# Substitutions in a minibinder against 6-carboxy-5,6,7,8-tetrahydropterin synthase

The target was 6-carboxy-5,6,7,8-tetrahydropterin synthase from Gammaproteobacteria.

Target sequence: MFVLKIVTDFASAHSLREYPGDCSRLHGHNWQVEMMVAARKLNSNGIAIDFREIKKQTKVVVKRLDHQYLNEIAPFDKLNPTAENIAKYFFDEVGQLINTNDVKVKKVTIWETPRASVTYSQGDL

Starting minibinder, 63 residues: GPMLMHLEILRRKPPSKRKRFAREVLESIRAGVAFADYGYEDDPEFRREQAEVAREMRRVLAQ

Here is the predicted structure of the unmutated complex.
Amino acid sequence: MFVLKIVTDFASAHSLREYPGDCSRLHGHNWQVEMMVAARKLNSNGIAIDFREIKKQTKVVVKRLDHQYLNEIAPFDKLNPTAENIAKYFFDEVGQLINTNDVKVKKVTIWETPRASVTYSQGDL
Amino acid sequence: GPMLMHLEILRRKPPSKRKRFAREVLESIRAGVAFADYGYEDDPEFRREQAEVAREMRRVLAQ
């Protein structure tokens, strides 16, 4: 079993609905996305999946959120755009783009700031 | 810089939604919470960008 990791980023604004204090105000973040992909097999060249392919597909999802007010775009027009929900969103959406029998999104880590992150996984961390 | 993304968000909005967005951004700037991260408040470039964003949001509200 191999675990491949890529890192990318985006900037967006959000506000947290029904939260007391400053988090309920519109504010921006530089978000960092860590995408961890598990692979069972190597191809004839010894490659599990190309890092560029993982990054490309992660950037498809990034482009939906980048330079946006998240509260106005689906699903965050209804779902609170917390770091937890953003992490799960990347997990589910990138998984739909890259998952096969042999290749699965394993974890997504979202850094809300350089000092605070959330990791989503459907199994052991 | 990171504050300038608010100008790009503003530009992408339909004109009918720009005043509400501008008000929200300006209120967050006045409250000192428009961009979440420790340490940005001391960066002179961040302060210039925040001032630029605030000026543009006030301009939109005055239209």

The site comprised mostly strands and loops, spanning target A11 to A13, D22, R25 to N30, D66 to Y69, E72 and E112 to R115. The binder faced it with two helices and their adjoining loops. All structures and binding effects here are computed estimates that only experiments could confirm.

## R12->V/F35->N

The starting design served as the first lead. Its R12 hydrogen-bonded to the backbone of target D66 and H67, and its F35 lay against target G28, H29 and N30. Replacing both gave a predicted loss. The variant could not be placed reliably on the target, and neither substitution could be blamed alone.

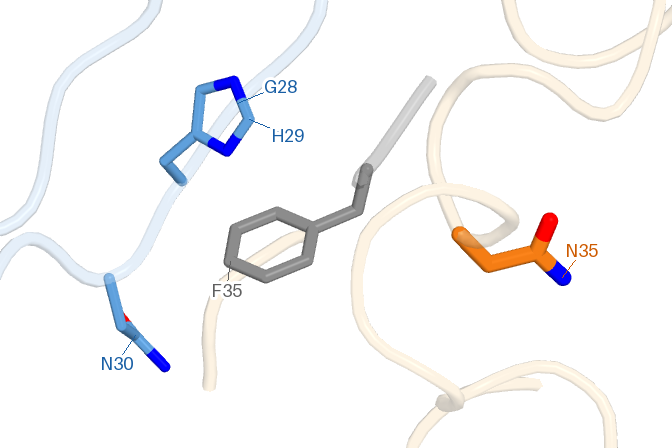
F35->N overlaid on the earlier pose, with the old side chain gray, the new one orange and target G28, H29 and N30 blue. Here and below, any dashes link polar atoms that lie close in one sampled model; the description keeps to bonds found in a majority of the models.

## V33->N

Binder V33, in a loop, touched target D22 and R25. Asparagine was predicted to be tolerated, and the lead stayed as it was. N33 left R25 but hydrogen-bonded to the D22 backbone, perhaps offsetting contacts lost by binder Y38 and Y40.

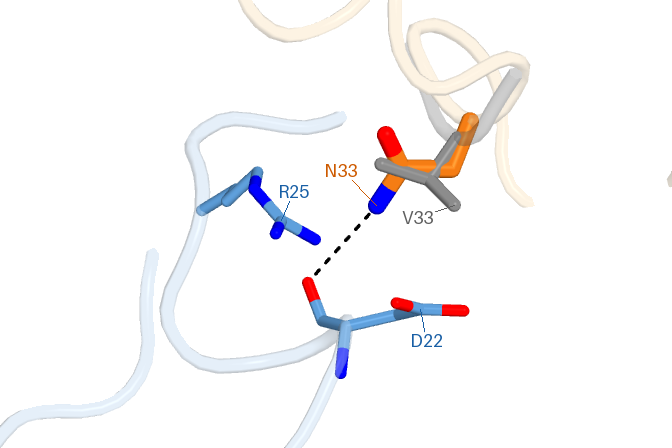
V33->N beside target D22 and R25.

## R12->K

From the first helix, binder R12 reached the backbone of target D66 and H67. Predicted affinity was about the same with lysine. K12 kept only the H67 hydrogen bond, suggesting that another long, positive donor could suffice.

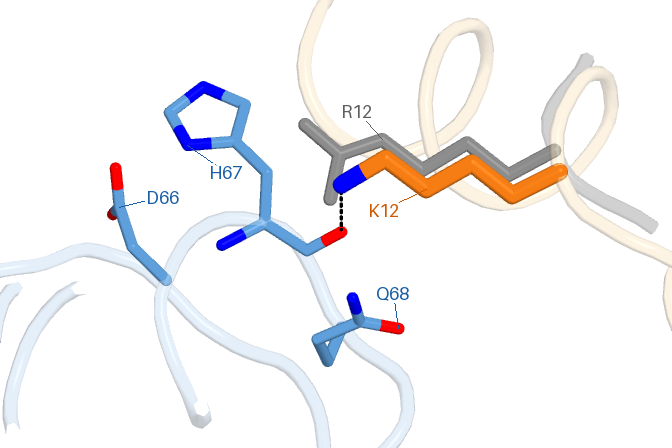
R12->K with target D66, H67 and Q68.

## F35->Q

Binder F35, in a loop, covered target G28, H29 and N30. Glutamine was computed to be roughly neutral. Q35 found no stable partner, and binder A34 and A36 lost their backbone hydrogen bonds to target G28. A new salt bridge from binder E27 to target R25 may have compensated.

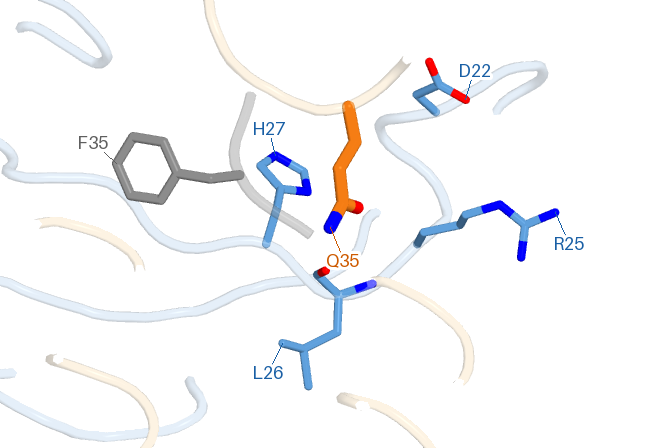
F35->Q, with the old binder overlaid on the new pose, near target D22, R25, L26 and H27.

## E8->L

Binder E8, in the first helix, rested on target H67. Leucine left the modelled interface about as good as before. It touched the same histidine, so the negative charge appeared dispensable.

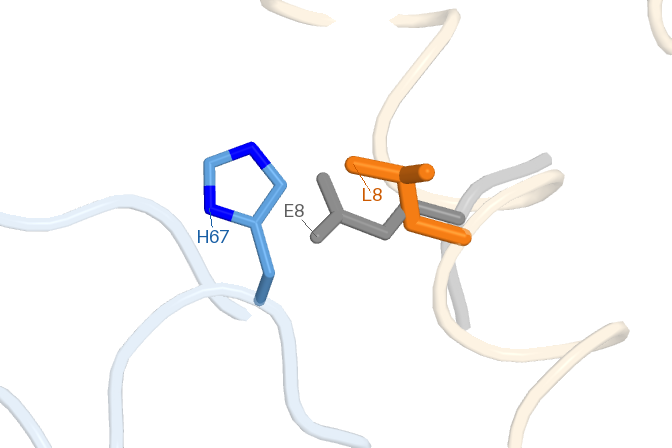
E8->L against target H67.

## A34->G

The backbone of binder A34 hydrogen-bonded to that of target G28. Removing its methyl group brought no clear predicted change. The more flexible G34 made no lasting contact, though new packing of binder V33 on target H27 and binder Y38 on target T113 may have balanced this.

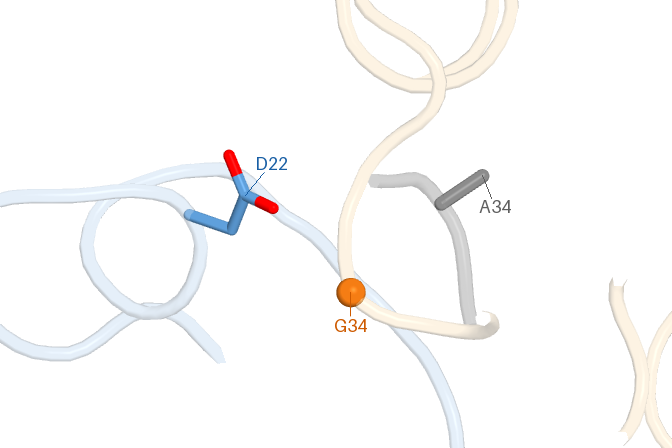
A34->G near target D22, with the old binder overlaid on the new pose.

## E8->V/E24->Q

Binder E8 touched target H67, while E24, in the second helix, met target L26 and hydrogen-bonded to Y69. The pair produced a predicted gain and became the current lead. V8 and Q24 kept the same partners, so the contacts did not explain the result. Removing negative charges may have made burial less costly, but the two effects were not separated.

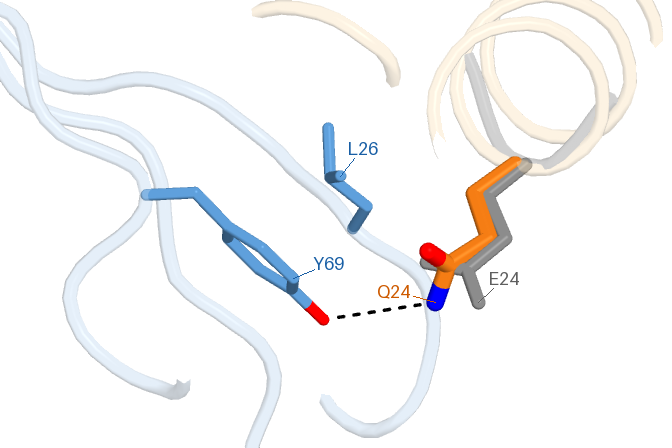
E24->Q with target L26 and Y69.

## K13->R

Binder K13, just beyond the first helix, touched target Y69 and formed a salt bridge with E72. Arginine was predicted to be tolerated but was not carried forward. It lost Y69 and kept the bridge, as expected of another positive side chain.

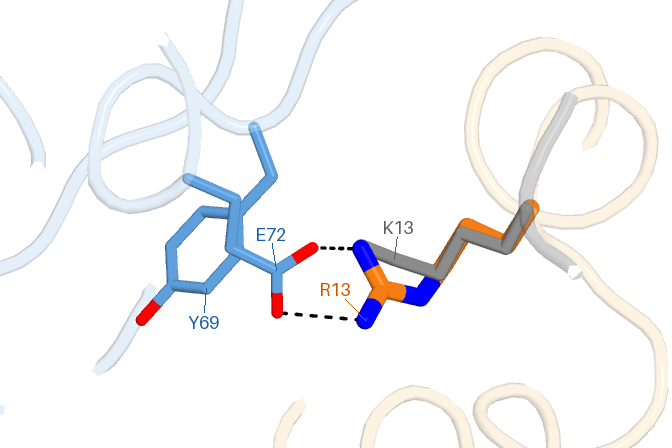
K13->R near target Y69 and E72.

## S28->Q

Binder S28, in the second helix, hydrogen-bonded to the backbone of target L26. With glutamine, predicted affinity was lower. No dependable bound structure emerged, but the longer side chain may not have fitted so close to the target backbone.

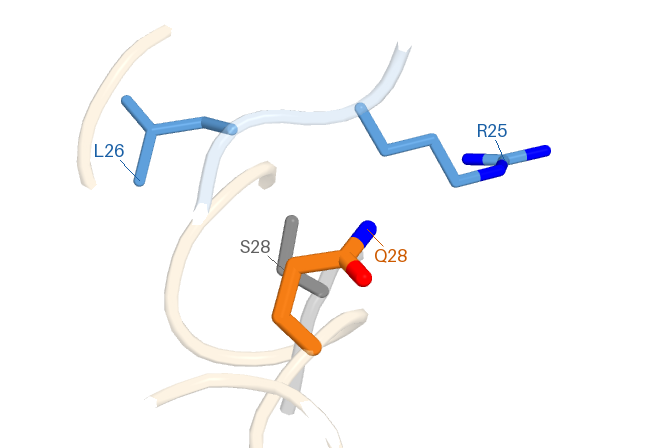
S28->Q beside target R25 and L26.

## S28->V

This substitution removed the binder hydroxyl that bonded to target L26. The predicted loss was large, and the binder's placement was again uncertain. Valine's branched side chain cannot form hydrogen bonds, so both results at this position suggested a need for a small, polar residue.

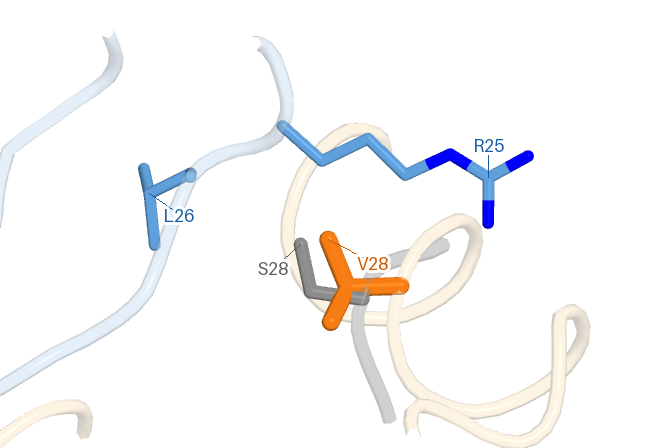
S28->V beside target R25 and L26.

## M5->L

In the current lead, M5 of the first helix sat against target A11, S12 and G28. Leucine was computed to be favorable and was carried forward. L5 kept A11 and S12 and exchanged G28 for H67. Being less flexible than methionine, it may have paid a smaller entropic price for similar hydrophobic packing.

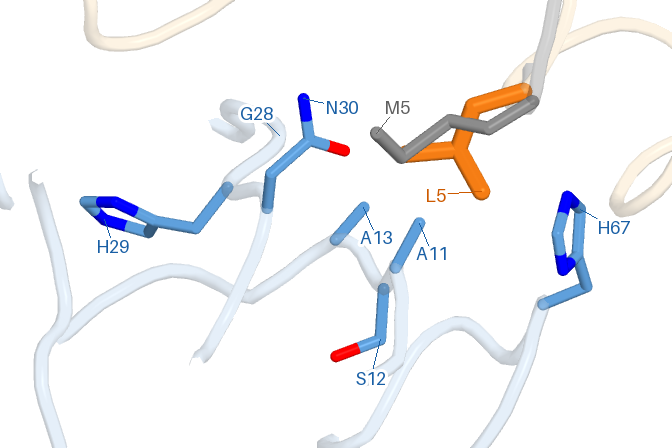
M5->L among target A11 to A13, G28 to N30 and H67.

## H6->Y/F35->Q

Binder H6, in the first helix, only grazed target A13, L26, H27 and G28, while F35 lay across target G28 to N30. The modelled interface deteriorated. Y6 met L26 and hydrogen-bonded to the G28 backbone, but Q35 scarcely reached G28, and binder D37 lost a salt bridge with target R115. Since glutamine alone had been tolerated in an earlier background, the cause could have been the tyrosine, the combination or the changed background.

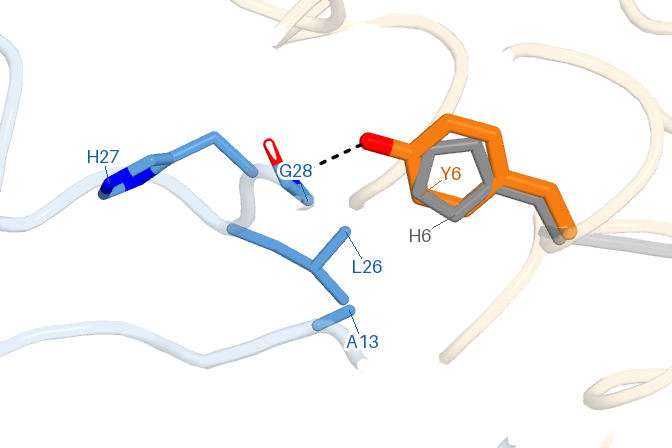
H6->Y with target A13, L26, H27 and G28.

## F35->T

The ring of binder F35 spanned target G28, H29 and N30. Threonine was predicted to be severely damaging. T35 reached only G28, and binder A34 and A36 lost their backbone bonds to that residue. The tolerated glutamine variant had lost those bonds too, so they could not be the whole explanation. Threonine's branching near the backbone may have distorted the loop.

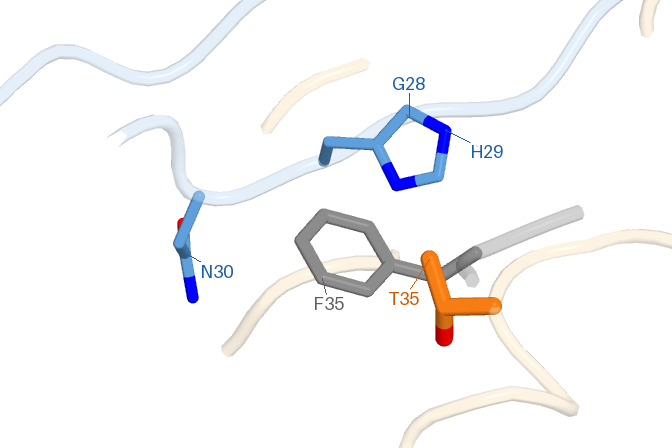
F35->T against target G28, H29 and N30.

## Y38->P

Loop residue Y38 had no persistent target partner in the current lead. Proline was predicted to be advantageous, and this variant took over as lead. P38 rested on target T113, binder A36 shifted from target H29 to H27, and binder D37 traded its R115 salt bridge for a hydrogen bond to H29. Proline's restricted backbone probably held the loop in a better-fitting shape.

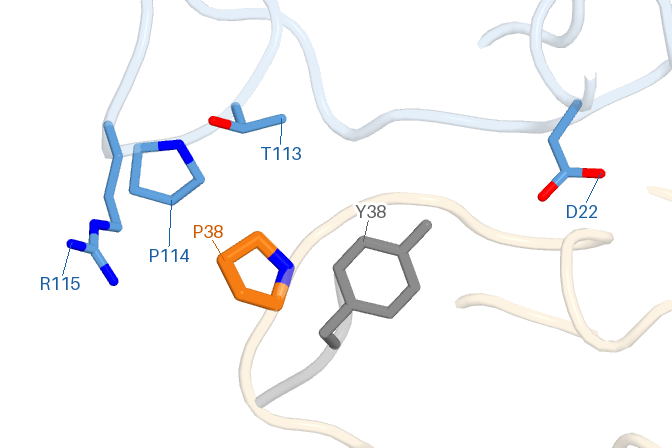
Y38->P with target D22, T113, P114 and R115.

## K13->M/Q24->E

Binder K13 paired with target E72, and Q24 engaged target L26 and Y69. Together the substitutions hardly moved predicted affinity, and neither was kept. M13 lost the salt bridge, while E24 retained both partners. The bridge therefore seemed inessential, although opposing effects could have cancelled.

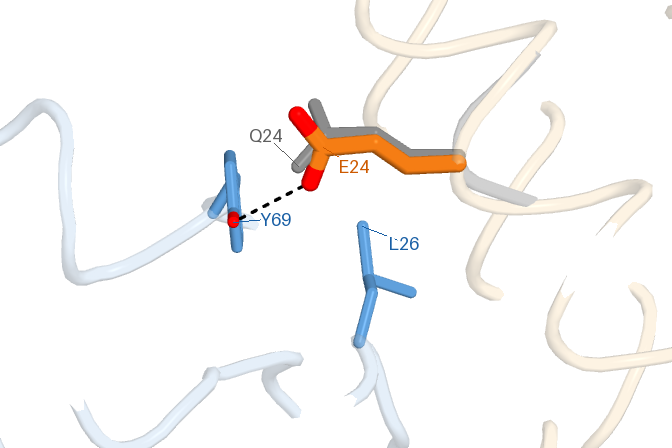
Q24->E with target L26 and Y69.

## D37->G

Binder D37 touched target H29 and T113 and hydrogen-bonded to H29 and the N30 backbone. Glycine was computed to be unfavorable. G37 held no stable contact, and binder P38 came away from T113, suggesting that aspartate had anchored this end of the loop.

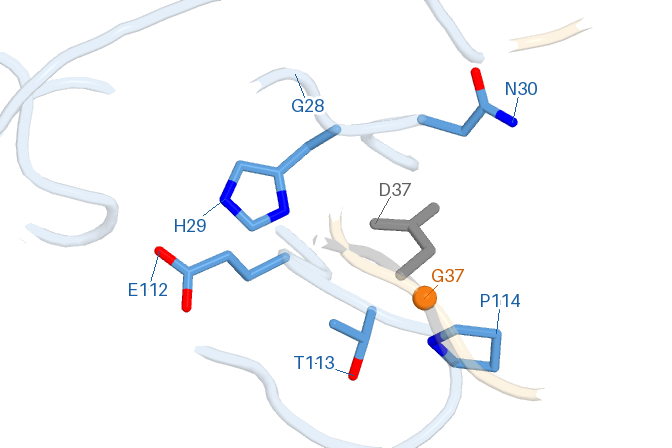
D37->G near target G28 to N30 and E112 to P114.

## R12->Y

Binder R12 still donated hydrogen bonds to the backbone of target D66 and H67. Tyrosine lowered predicted affinity. Y12 formed no consistent contact, probably because a rigid ring could not position a donor as flexible arginine or lysine could.

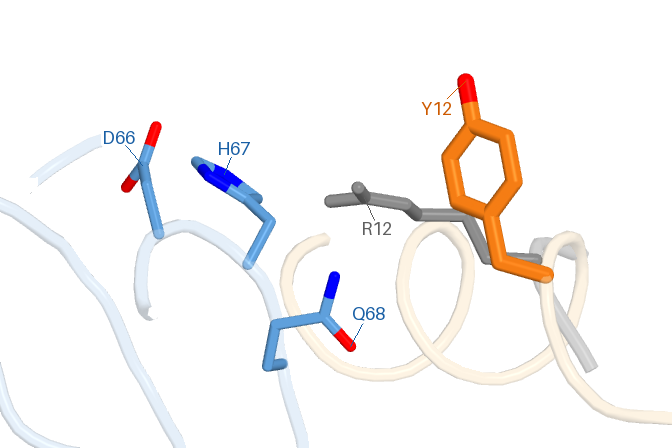
R12->Y with target D66, H67 and Q68.

## K13->R alongside L5 and P38

In this background, binder K13 engaged only target E72. Arginine was again computed to be about neutral, leaving the lead unchanged. It preserved the salt bridge, so the two positive residues appeared interchangeable.

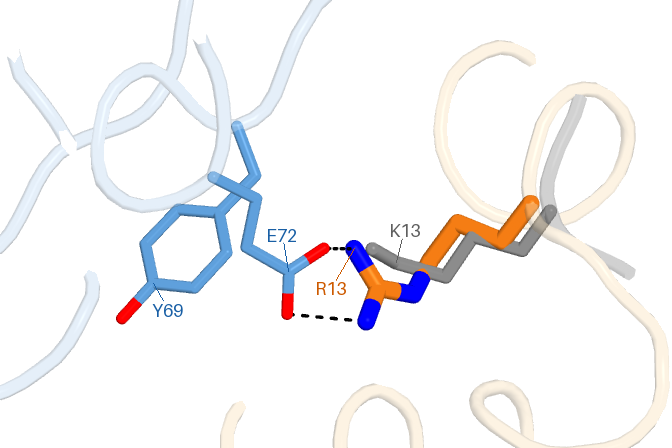
K13->R near target Y69 and E72.

## The final design

The best design combined M5->L/E8->V/E24->Q/Y38->P. It showed a large predicted gain over the start, and its interface was modelled with confidence.

Final sequence: GPMLLHLVILRRKPPSKRKRFARQVLESIRAGVAFADPGYEDDPEFRREQAEVAREMRRVLAQ

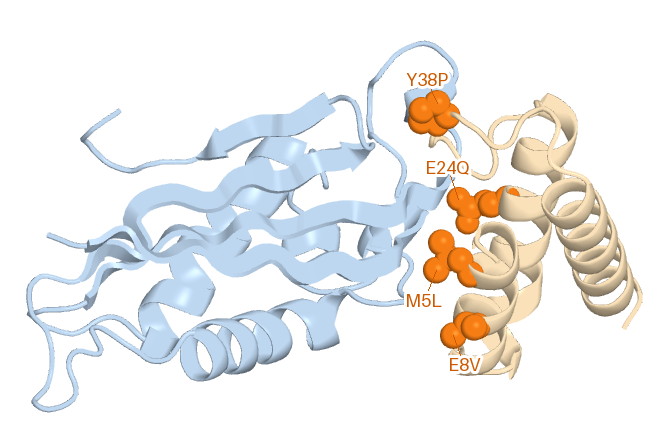
The final complex, with the target pale blue, the binder pale orange and side chains that differ from the start as orange spheres.

## What this target wants from a binder

On the binder's first helix, the predictions favored hydrophobic packing around target H67 from L5, V8 and I9, with L5 also covering target A11 and S12. Binder position 12 suited a long, positive donor, arginine or lysine, directed at the target backbone. Position 13 was more permissive.

On the second helix, binder F21, Q24 and V25 surrounded target L26, although Q24 earned its predicted gain only together with V8. Position 28 favored serine, whose small side chain bonded to the L26 backbone.

In the following loop, the preferred models paired the backbones of binder A34 and A36 with target G28 and laid F35 across the strand. They also used binder D37 to hydrogen-bond with target H29 and N30, and a rigid P38 to meet target T113.

The predictions argued most strongly against valine at binder position 28 and threonine at 35, and also against glutamine at 28, tyrosine at 12 and glycine at 37.